The binder covers a patch of helices, loops and a short strand on a rhodanese-related sulfurtransferase from Actinomycetota, where hydrophobic side chains lie among charged and polar ones.

Target sequence: MDSRPAIDRVLDESREGMRRTQVGELLALVDAGALVVDTRPVEQRERDGELPGALVVDRNVLEWRLDPTSPNRLDVADDPDRVVVVVCNEGYSSSLAAESLRRLGLRNATDLEGGFQAWLSVQPGSGTSRS

Starting antibody Fv: VH: EVQLVQSGAEVKKPGESLKISCKGSGYAFINNYIGWVRQMPGKGLEWMGIINPLQSEIRYSPSFQGQVTISADKSITTAYLQWSSLKASDTAMYYCARHRFFLPLNAMDLWGQGTLVTVSS VL: DIVMTQTPLSSPVTLGQPASISCRSSQSLVHRNGYNSLSWLQQRPGQPPRLLIYEASNRASGVPDRFSGSGAGTDFTLKISRVEAEDVGVYYCMQALEYPFTFGGGTKVEIK

Computed backbone of the complex, before any changes:
Amino acid sequence: MDSRPAIDRVLDESREGMRRTQVGELLALVDAGALVVDTRPVEQRERDGELPGALVVDRNVLEWRLDPTSPNRLDVADDPDRVVVVVCNEGYSSSLAAESLRRLGLRNATDLEGGFQAWLSVQPGSGTSRS
Amino acid sequence: EVQLVQSGAEVKKPGESLKISCKGSGYAFINNYIGWVRQMPGKGLEWMGIINPLQSEIRYSPSFQGQVTISADKSITTAYLQWSSLKASDTAMYYCARHRFFLPLNAMDLWGQGTLVTVSS
Amino acid sequence: DIVMTQTPLSSPVTLGQPASISCRSSQSLVHRNGYNSLSWLQQRPGQPPRLLIYEASNRASGVPDRFSGSGAGTDFTLKISRVEAEDVGVYYCMQALEYPFTFGGGTKVEIK
Repeated sequence: MDSRPAIDRVLDESREGMRRTQVGELLALVDAGALVVDTRPVEQRERDGELPGALVVDRNVLEWRLDPTSPNRLDVADDPDRVVVVVCNEGYSSSLAAESLRRLGLRNATDLEGGFQAWLSVQPGSGTSRS
Repeated sequence: EVQLVQSGAEVKKPGESLKISCKGSGYAFINNYIGWVRQMPGKGLEWMGIINPLQSEIRYSPSFQGQVTISADKSITTAYLQWSSLKASDTAMYYCARHRFFLPLNAMDLWGQGTLVTVSS
Repeated sequence: DIVMTQTPLSSPVTLGQPASISCRSSQSLVHRNGYNSLSWLQQRPGQPPRLLIYEASNRASGVPDRFSGSGAGTDFTLKISRVEAEDVGVYYCMQALEYPFTFGGGTKVEIK
């Protein structure tokens, strides 16, 4: 009997079908046309800062905004093959969200490993990365 | 080749309209901002405004708010700067520039060749 | 608006000698993420501006190592260690911390 929390098994399963994005790859993917989608609530973005250039989409409506067949889709959500990188705070809920998008047919949906905090930790002058 | 190519020089009279263009190529246009910069004859650089083509988000310098319209057509990777009624004081060189916000670069790193606009009676 | 003040306005320099250009901002340019949002641009005669230095001290791609940027907060310096004929032009600092983005007034570098 596996003694791990059930959510950890679900996370592992969600990640098996995707190649998670490392922080060091993010700029190259953006340059190649990937959509970076920030699902952090406004309170976290105000507290910790924005992810520049990211498309902000509330996690609760994410699937409808990114489904190319939805009447509620964003204008930019027009290519089911485009790479989509979902970003949450620490890279947990984003894995579930990316799997949900893959089930819609967005076969190149993935998430940022370590989330916004990992991206922030490699920024110049983050404090912890300098010392 | 990564570049911004602007439309050609214009000679206009006061009161005429004008729309100049800035076409980006060789990079993912929708993931980069386009800014516009004015340089009056013999003068320095003035930031006019910026557009995020991904979300059609536009910010203007207060000095240019209501004076020009910035827009983009992402299907042809082109940004525009537009006047509804030109004044003689609009005579200047106009540059477009790509502004990147993702690390490590936060700067206007790619510039168009400029469009000279001359407005005279 | 953040005011950017450059000195000197003109810098005549003997070929092969160093040049130093100062830029002072009316407010700190330190972004909440810790970097200094200050760029240096070069405009050669008859040409568009060209990025030299971003985030105060990082050279842009293709920029020779004789160009260096330093400083933080409100005080920034661009140095050319050994001026060459091709370095003639006007140099601008620019802040991109907050809208509206603003330029310094420019410093003309010329060979005397």

All structures and binding effects here are computed estimates that await experimental confirmation. Numbering is sequential along each chain. Binder residues carry VH or VL, and unprefixed residues are the target's. The baseline is the best design so far.

## Design 1

In CDR-H3, VH R100 forms a salt bridge with D31, and VH L103 rests against Q123 and P124. Is VH R100->S with VH L103->G affinity-enhancing, affinity-reducing or neutral?

Strongly affinity-reducing, by prediction. No reliable binding pose emerges. Losing both charge pairing and hydrophobic contact may be responsible.

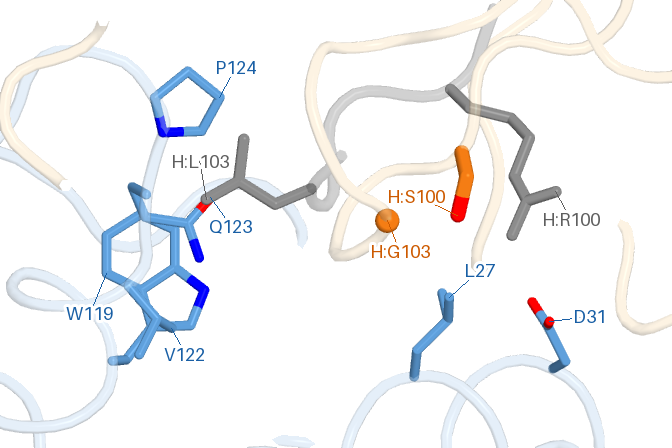
VH R100->S and VH L103->G, with old side chains gray, new ones orange, and target residues including D31, Q123 and P124 blue. The close-ups each come from a single predicted structure, whose polar contacts are dashed; the discussion ignores those that don't recur across predictions.

## Design 2

VH P104 grazes L27, while VH A107 makes no lasting contact. Do VH P104->N and VH A107->K leave affinity intact?

Predicted affinity actually increases, making this the baseline. VH N104 hydrogen-bonds to Q123, VH L103 shifts from Q123 to L26 and L27, and VH F102 gains V36. Replacing rigid proline may let CDR-H3 settle, though VH K107, still without steady contact, could contribute indirectly.

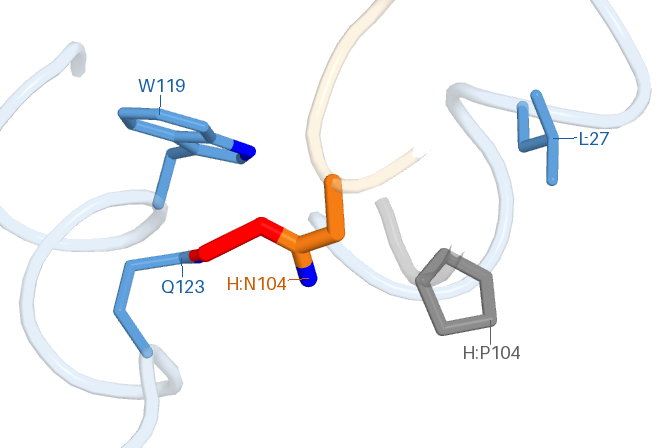
VH P104->N beside L27, W119 and Q123.

## Design 3

VH Y33 brushes G53, VH F102 packs against V30, V36, P52 and G53, and VH N104 bonds to Q123. Is a variant with VH Y33->W, VH F102->V and VH N104->M worth pursuing?

No, it is predicted to bind far worse, with no dependable pose. Valine may underfill the phenylalanine's site, and methionine cannot reproduce the amide's hydrogen bond.

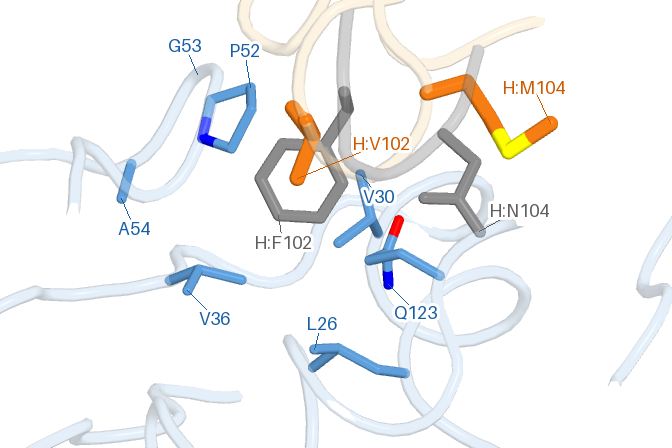
VH F102->V and VH N104->M with V30, V36, P52 and Q123.

## Design 4

VH A28 skims V30, D31 and G33, and VH I30 skims L35, V76 and R82. VH L103 contacts L26, L27 and W119 and shares a backbone hydrogen bond with P52. How would you classify VH A28->H, VH I30->L and VH L103->W together?

As sharply reducing predicted affinity. The pose is uncertain, so crowding by tryptophan is only one possible cause.

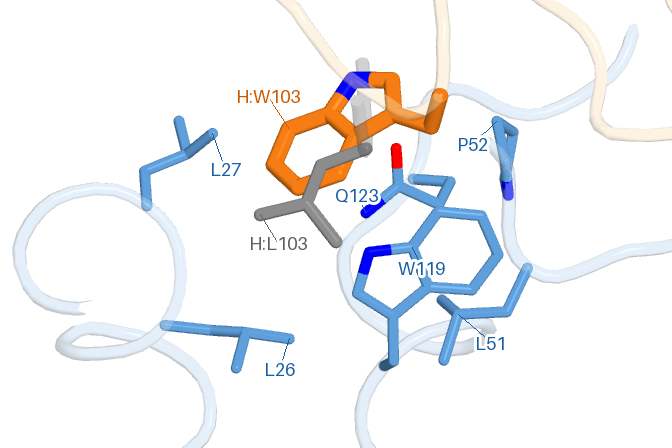
VH L103->W among L26, L27, P52 and W119.

## Design 5

VH N31 hydrogen-bonds to the backbone of V30 and A34, VH Q55 lies against L55, and VL N33 grazes Q123 and P124. Does affinity survive VH N31->M, VH Q55->L and VL N33->Y?

No, computed affinity drops steeply, leaving no trustworthy pose. Losing the CDR-H1 hydrogen bonds is a plausible contributor.

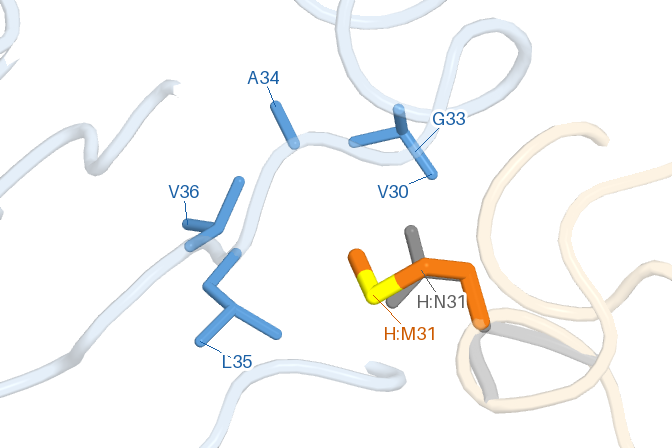
VH N31->M near V30 and A34, with the variant laid onto the earlier design's pose.

## Design 6

VH F102 sits against V30, V36, P52 and G53, VL R32 brushes E46 through G49, and VL S57 has no stable contact. Are VH F102->A, VL R32->V and VL S57->A worth pursuing?

No, modelled binding is much weaker and the pose unresolved. Removing the aromatic ring probably leaves a hydrophobic gap, though the VL mutations may also matter.

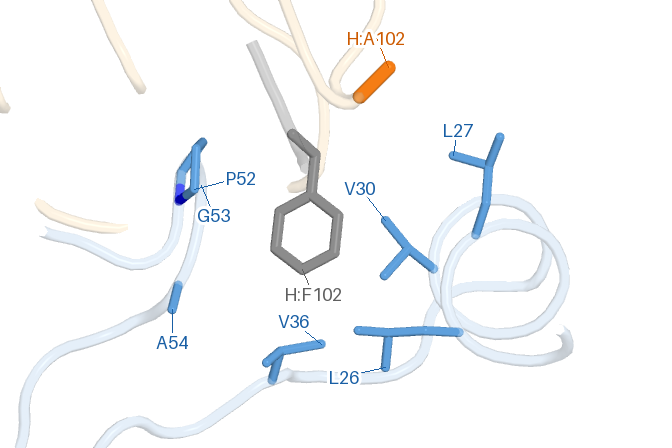
VH F102->A with V30, V36, P52 and G53.

## Design 7

VH A28 lightly touches V30, D31 and G33, VH F102 occupies the V30 patch, and VH N104 bonds to Q123. Do VH A28->S, VH F102->L and VH N104->F enhance affinity, reduce it or neither?

They greatly reduce predicted affinity, and no convincing pose remains. Leucine may be a poor substitute for a flat ring, or the new phenylalanine may disturb the loop.

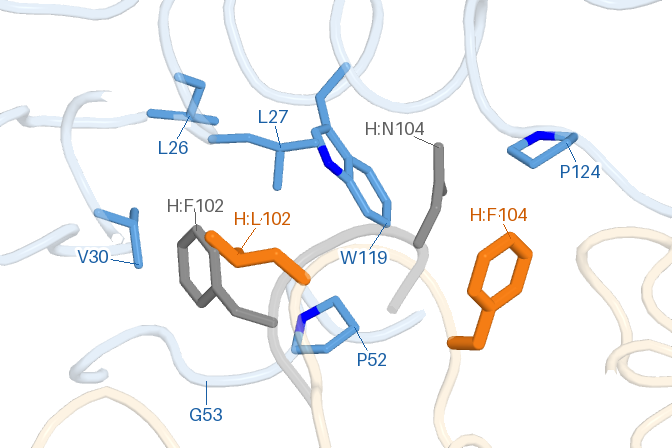
VH F102->L and VH N104->F near V30, P52 and W119.

## Design 8

VH P53, in CDR-H2, has no steady contact, while VH L103 engages L26, L27, W119 and the P52 backbone. Do VH P53->L and VH L103->G leave affinity intact?

No, predicted affinity falls sharply, without a reliable pose. This baseline may depend on the packing of VH L103.

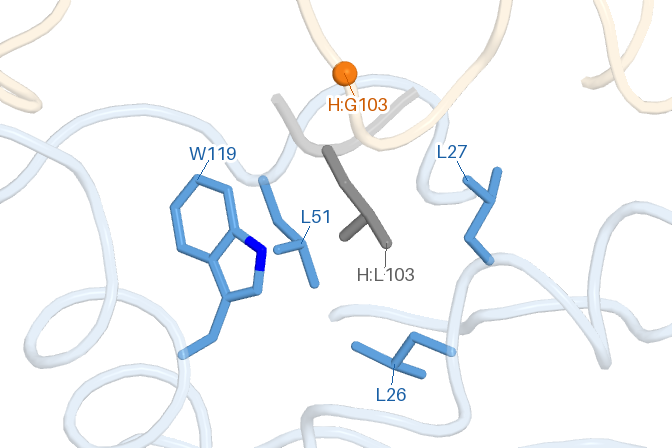
VH L103->G beside L26, L27, L51 and W119.

## Design 9

In CDR-L1, VL N33 grazes Q123 and P124, and VL G34 grazes P124. VL F101, in CDR-L3, lacks lasting contact. Is combining VL N33->F, VL G34->R and VL F101->H worthwhile?

Yes, it is expected to bind better and becomes the baseline. VL F33 lies against W119, L120 and Q123, VL R34 meets P52, and VH K74 reaches D75. VL H101 makes no steady contact. Covering the helix's hydrophobic face with a ring plausibly helps.

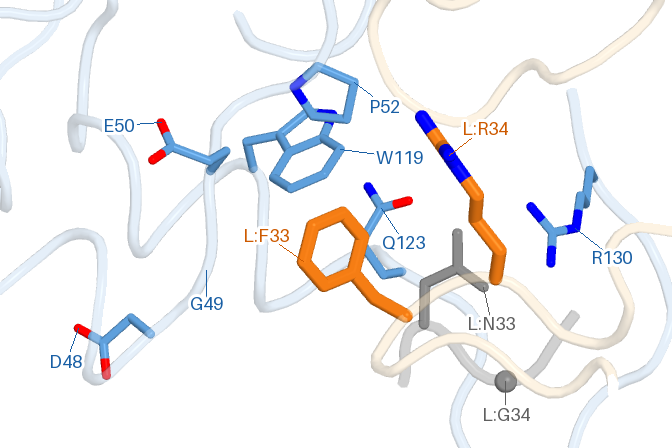
VL N33->F and VL G34->R with P52, W119 and Q123.

## Design 10

VH L103 now contacts L26, L27, L51, W119 and the P52 backbone. VL R34 leans on P52, and VL A96 has no stable contact. How would you classify VH L103->G, VL R34->G and VL A96->T?

As about neutral for predicted affinity, so the baseline stays. VH G103 keeps the backbone bond, VL G34 brushes P124, and VL T96 remains uninvolved. New packing may compensate: VH F102 gains L26 and L51, and VL R32 gains G49.

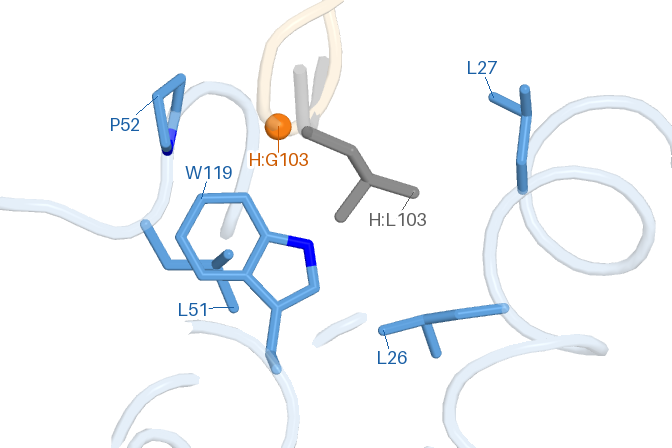
VH L103->G among L26, L27, L51, P52 and W119.

## Design 11

VH F101 skims G53, VH L103 fills the site around L27, and VH N104 now only brushes W119 and Q123. Is affinity intact after VH F101->A, VH L103->G and VH N104->D?

No, computed affinity drops. VH A101 grazes P52 and G53, while VH G103 and VH D104 hold no steady contact. VH F102 gains L26 and L51, apparently too little to offset losses that include the P52 backbone bond.

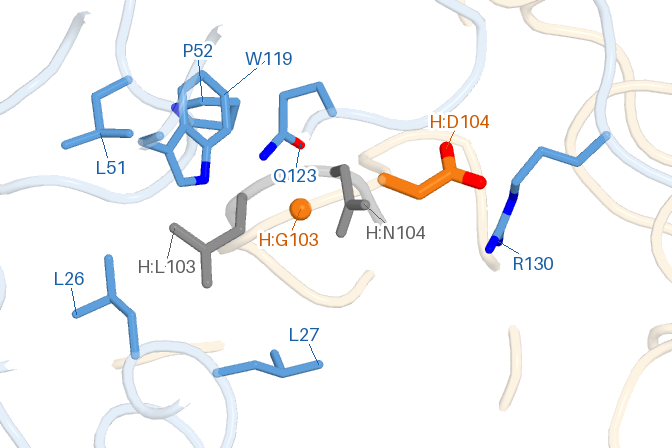
VH L103->G and VH N104->D near L27, P52, W119 and Q123.

## Design 12

VH I30 rests on R82, VH H99 lacks steady contact, and VH N104 skims W119 and Q123. Are VH I30->L, VH H99->N and VH N104->F worth pursuing?

No, predicted binding is far worse. With no dependable pose, contacts cannot explain why.

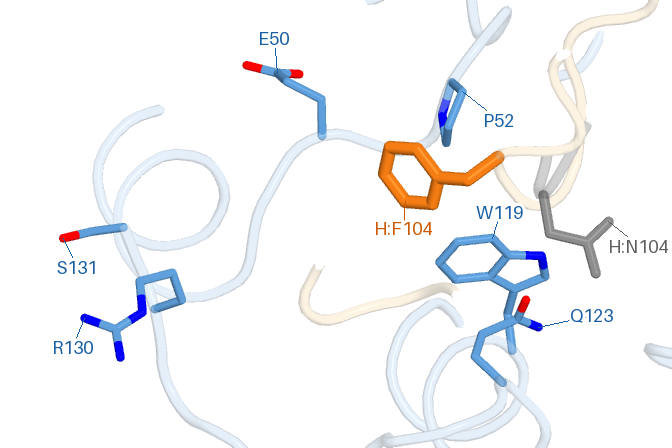
VH N104->F with P52, W119 and Q123.

## Design 13

VH L103 contacts L26, L27, L51, W119 and the P52 backbone, and VL R34 also meets P52. Are VH L103->G and VL R34->G by themselves enhancing, reducing or neutral?

Roughly neutral for modelled affinity, and the baseline stands. VH G103 only grazes L27, and VL G34 brushes P124 and G125. Packing of VH F101 against G53, VH F102 against L51 and VL R32 against G49 may compensate. The extra VL A96->T in design 10 apparently mattered little.

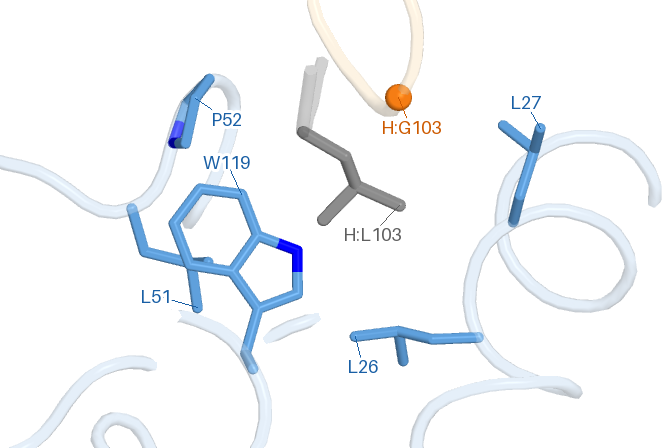
VH L103->G beside L27, L51, P52 and W119.

## Design 14

VH F102 contacts L27 and V30, and VH N104 skims W119 and Q123. VL Y35 lies against P124 and hydrogen-bonds to the G125 backbone. Do VH F102->V, VH N104->W and VL Y35->Q preserve affinity?

No, predicted affinity falls. VH V102 keeps only V30, and VL Q35 loses steady contact. VH W104 reaches P52 and W119, but seemingly cannot make up for the lost rings.

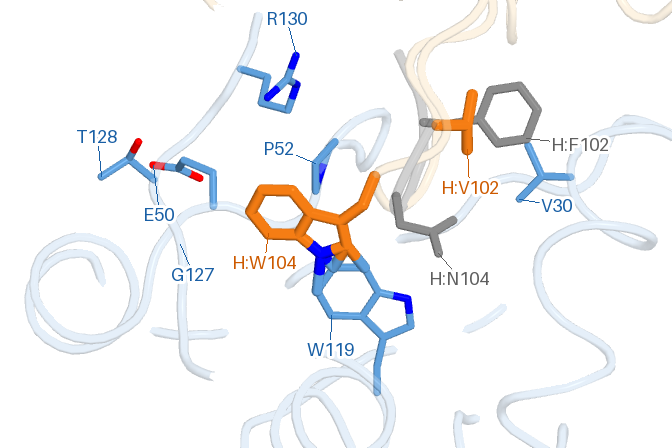
VH F102->V and VH N104->W near V30, P52 and W119.

## Design 15

VH P53 still lacks stable contact, while VH L103 holds its hydrophobic site and P52 bond. Is VH P53->L with VH L103->G worth pursuing on this baseline?

No, it is expected to bind worse. Neither new residue engages the target steadily, VH L105 loses L27, and VL F33 loses Q123. CDR-H3 seems to loosen, despite new contacts with G53 and G49.

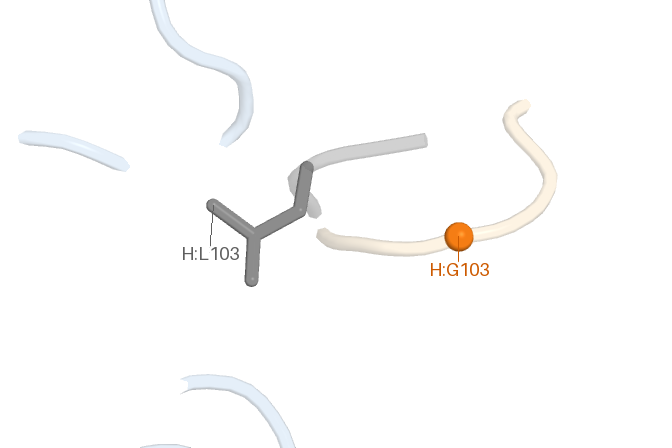
VH L103->G, with the old binder laid onto the new pose and no target residue close enough to draw.

## Design 16

Again, VH P53 has no steady partner, VH L103 occupies the site around L27, and VL R34 leans on P52. How would you classify VH P53->L, VH L103->G and VL R34->G together?

As affinity-enhancing in the prediction, giving a new baseline. VH L53 grazes V76, VH G103 keeps the P52 backbone bond, and VL G34 brushes P124 and G125. VH I30 gains V76, VH N31 gains G33, and VH F102 gains L26.

Only VH P53->L separates this from design 13, and it may help by reseating neighbouring CDR-H1. Only VL R34->G separates it from design 15, suggesting that arginine hinders the glycine-bearing loop's approach to P52.

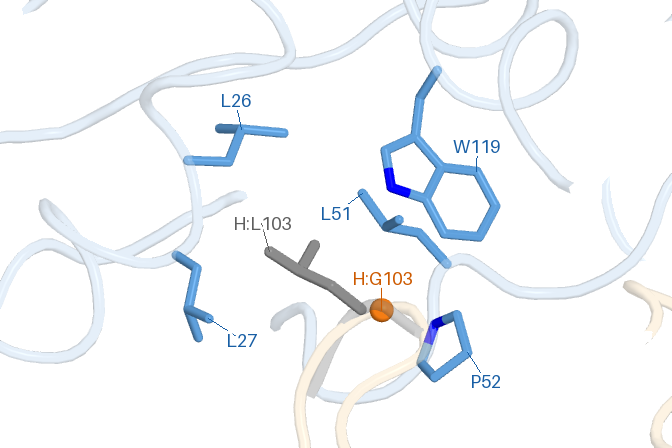
VH L103->G with L26, L27, L51, P52 and W119.

## What the predictions favor

Design 16 is the best overall, with a confidently modelled interface and far better predicted binding than the start. It carries VH P53->L, VH L103->G, VH P104->N, VH A107->K, VL N33->F and VL F101->H.

Final sequence: VH: EVQLVQSGAEVKKPGESLKISCKGSGYAFINNYIGWVRQMPGKGLEWMGIINLLQSEIRYSPSFQGQVTISADKSITTAYLQWSSLKASDTAMYYCARHRFFGNLNKMDLWGQGTLVTVSS VL: DIVMTQTPLSSPVTLGQPASISCRSSQSLVHRFGYNSLSWLQQRPGQPPRLLIYEASNRASGVPDRFSGSGAGTDFTLKISRVEAEDVGVYYCMQALEYPHTFGGGTKVEIK

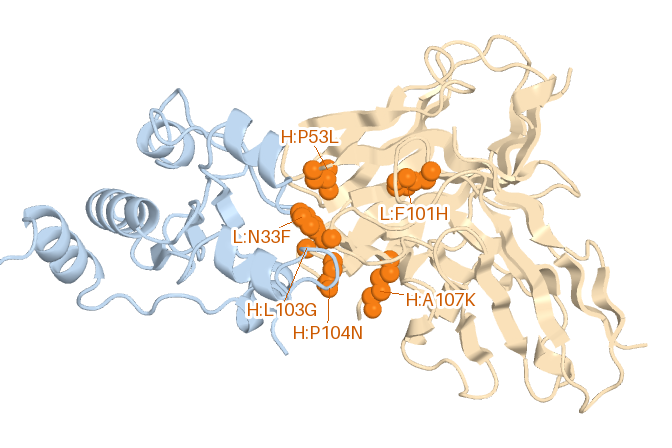
The final complex, with the target pale blue, the binder pale orange and side chains that differ from the start as orange spheres.

The predictions favor aromatic rings on the hydrophobic patches: VH F102 against L26, L27, V30, V36 and L51, and VL F33 against P52, W119 and L120. Aliphatic VH I30 and VH L54 cover V76, and VH L105 covers L27. Polar anchors complete the interface: the VH N31 amide bonds to the V30 and A34 backbone, VH R100 pairs with D31, VL R32 bonds to the R47 backbone, and the VH G103 backbone meets that of P52.

They argue against shrinking VH F102, stripping the polar anchors, or replacing VH N104 with a bulky or acidic residue, although all these mutations came with others. Glycine at VH 103 depends on its surroundings. It fares best with VH L53, VL G34 and the VL F33 and VL H101 pair that design 8 lacks, and is best avoided alongside VL R34.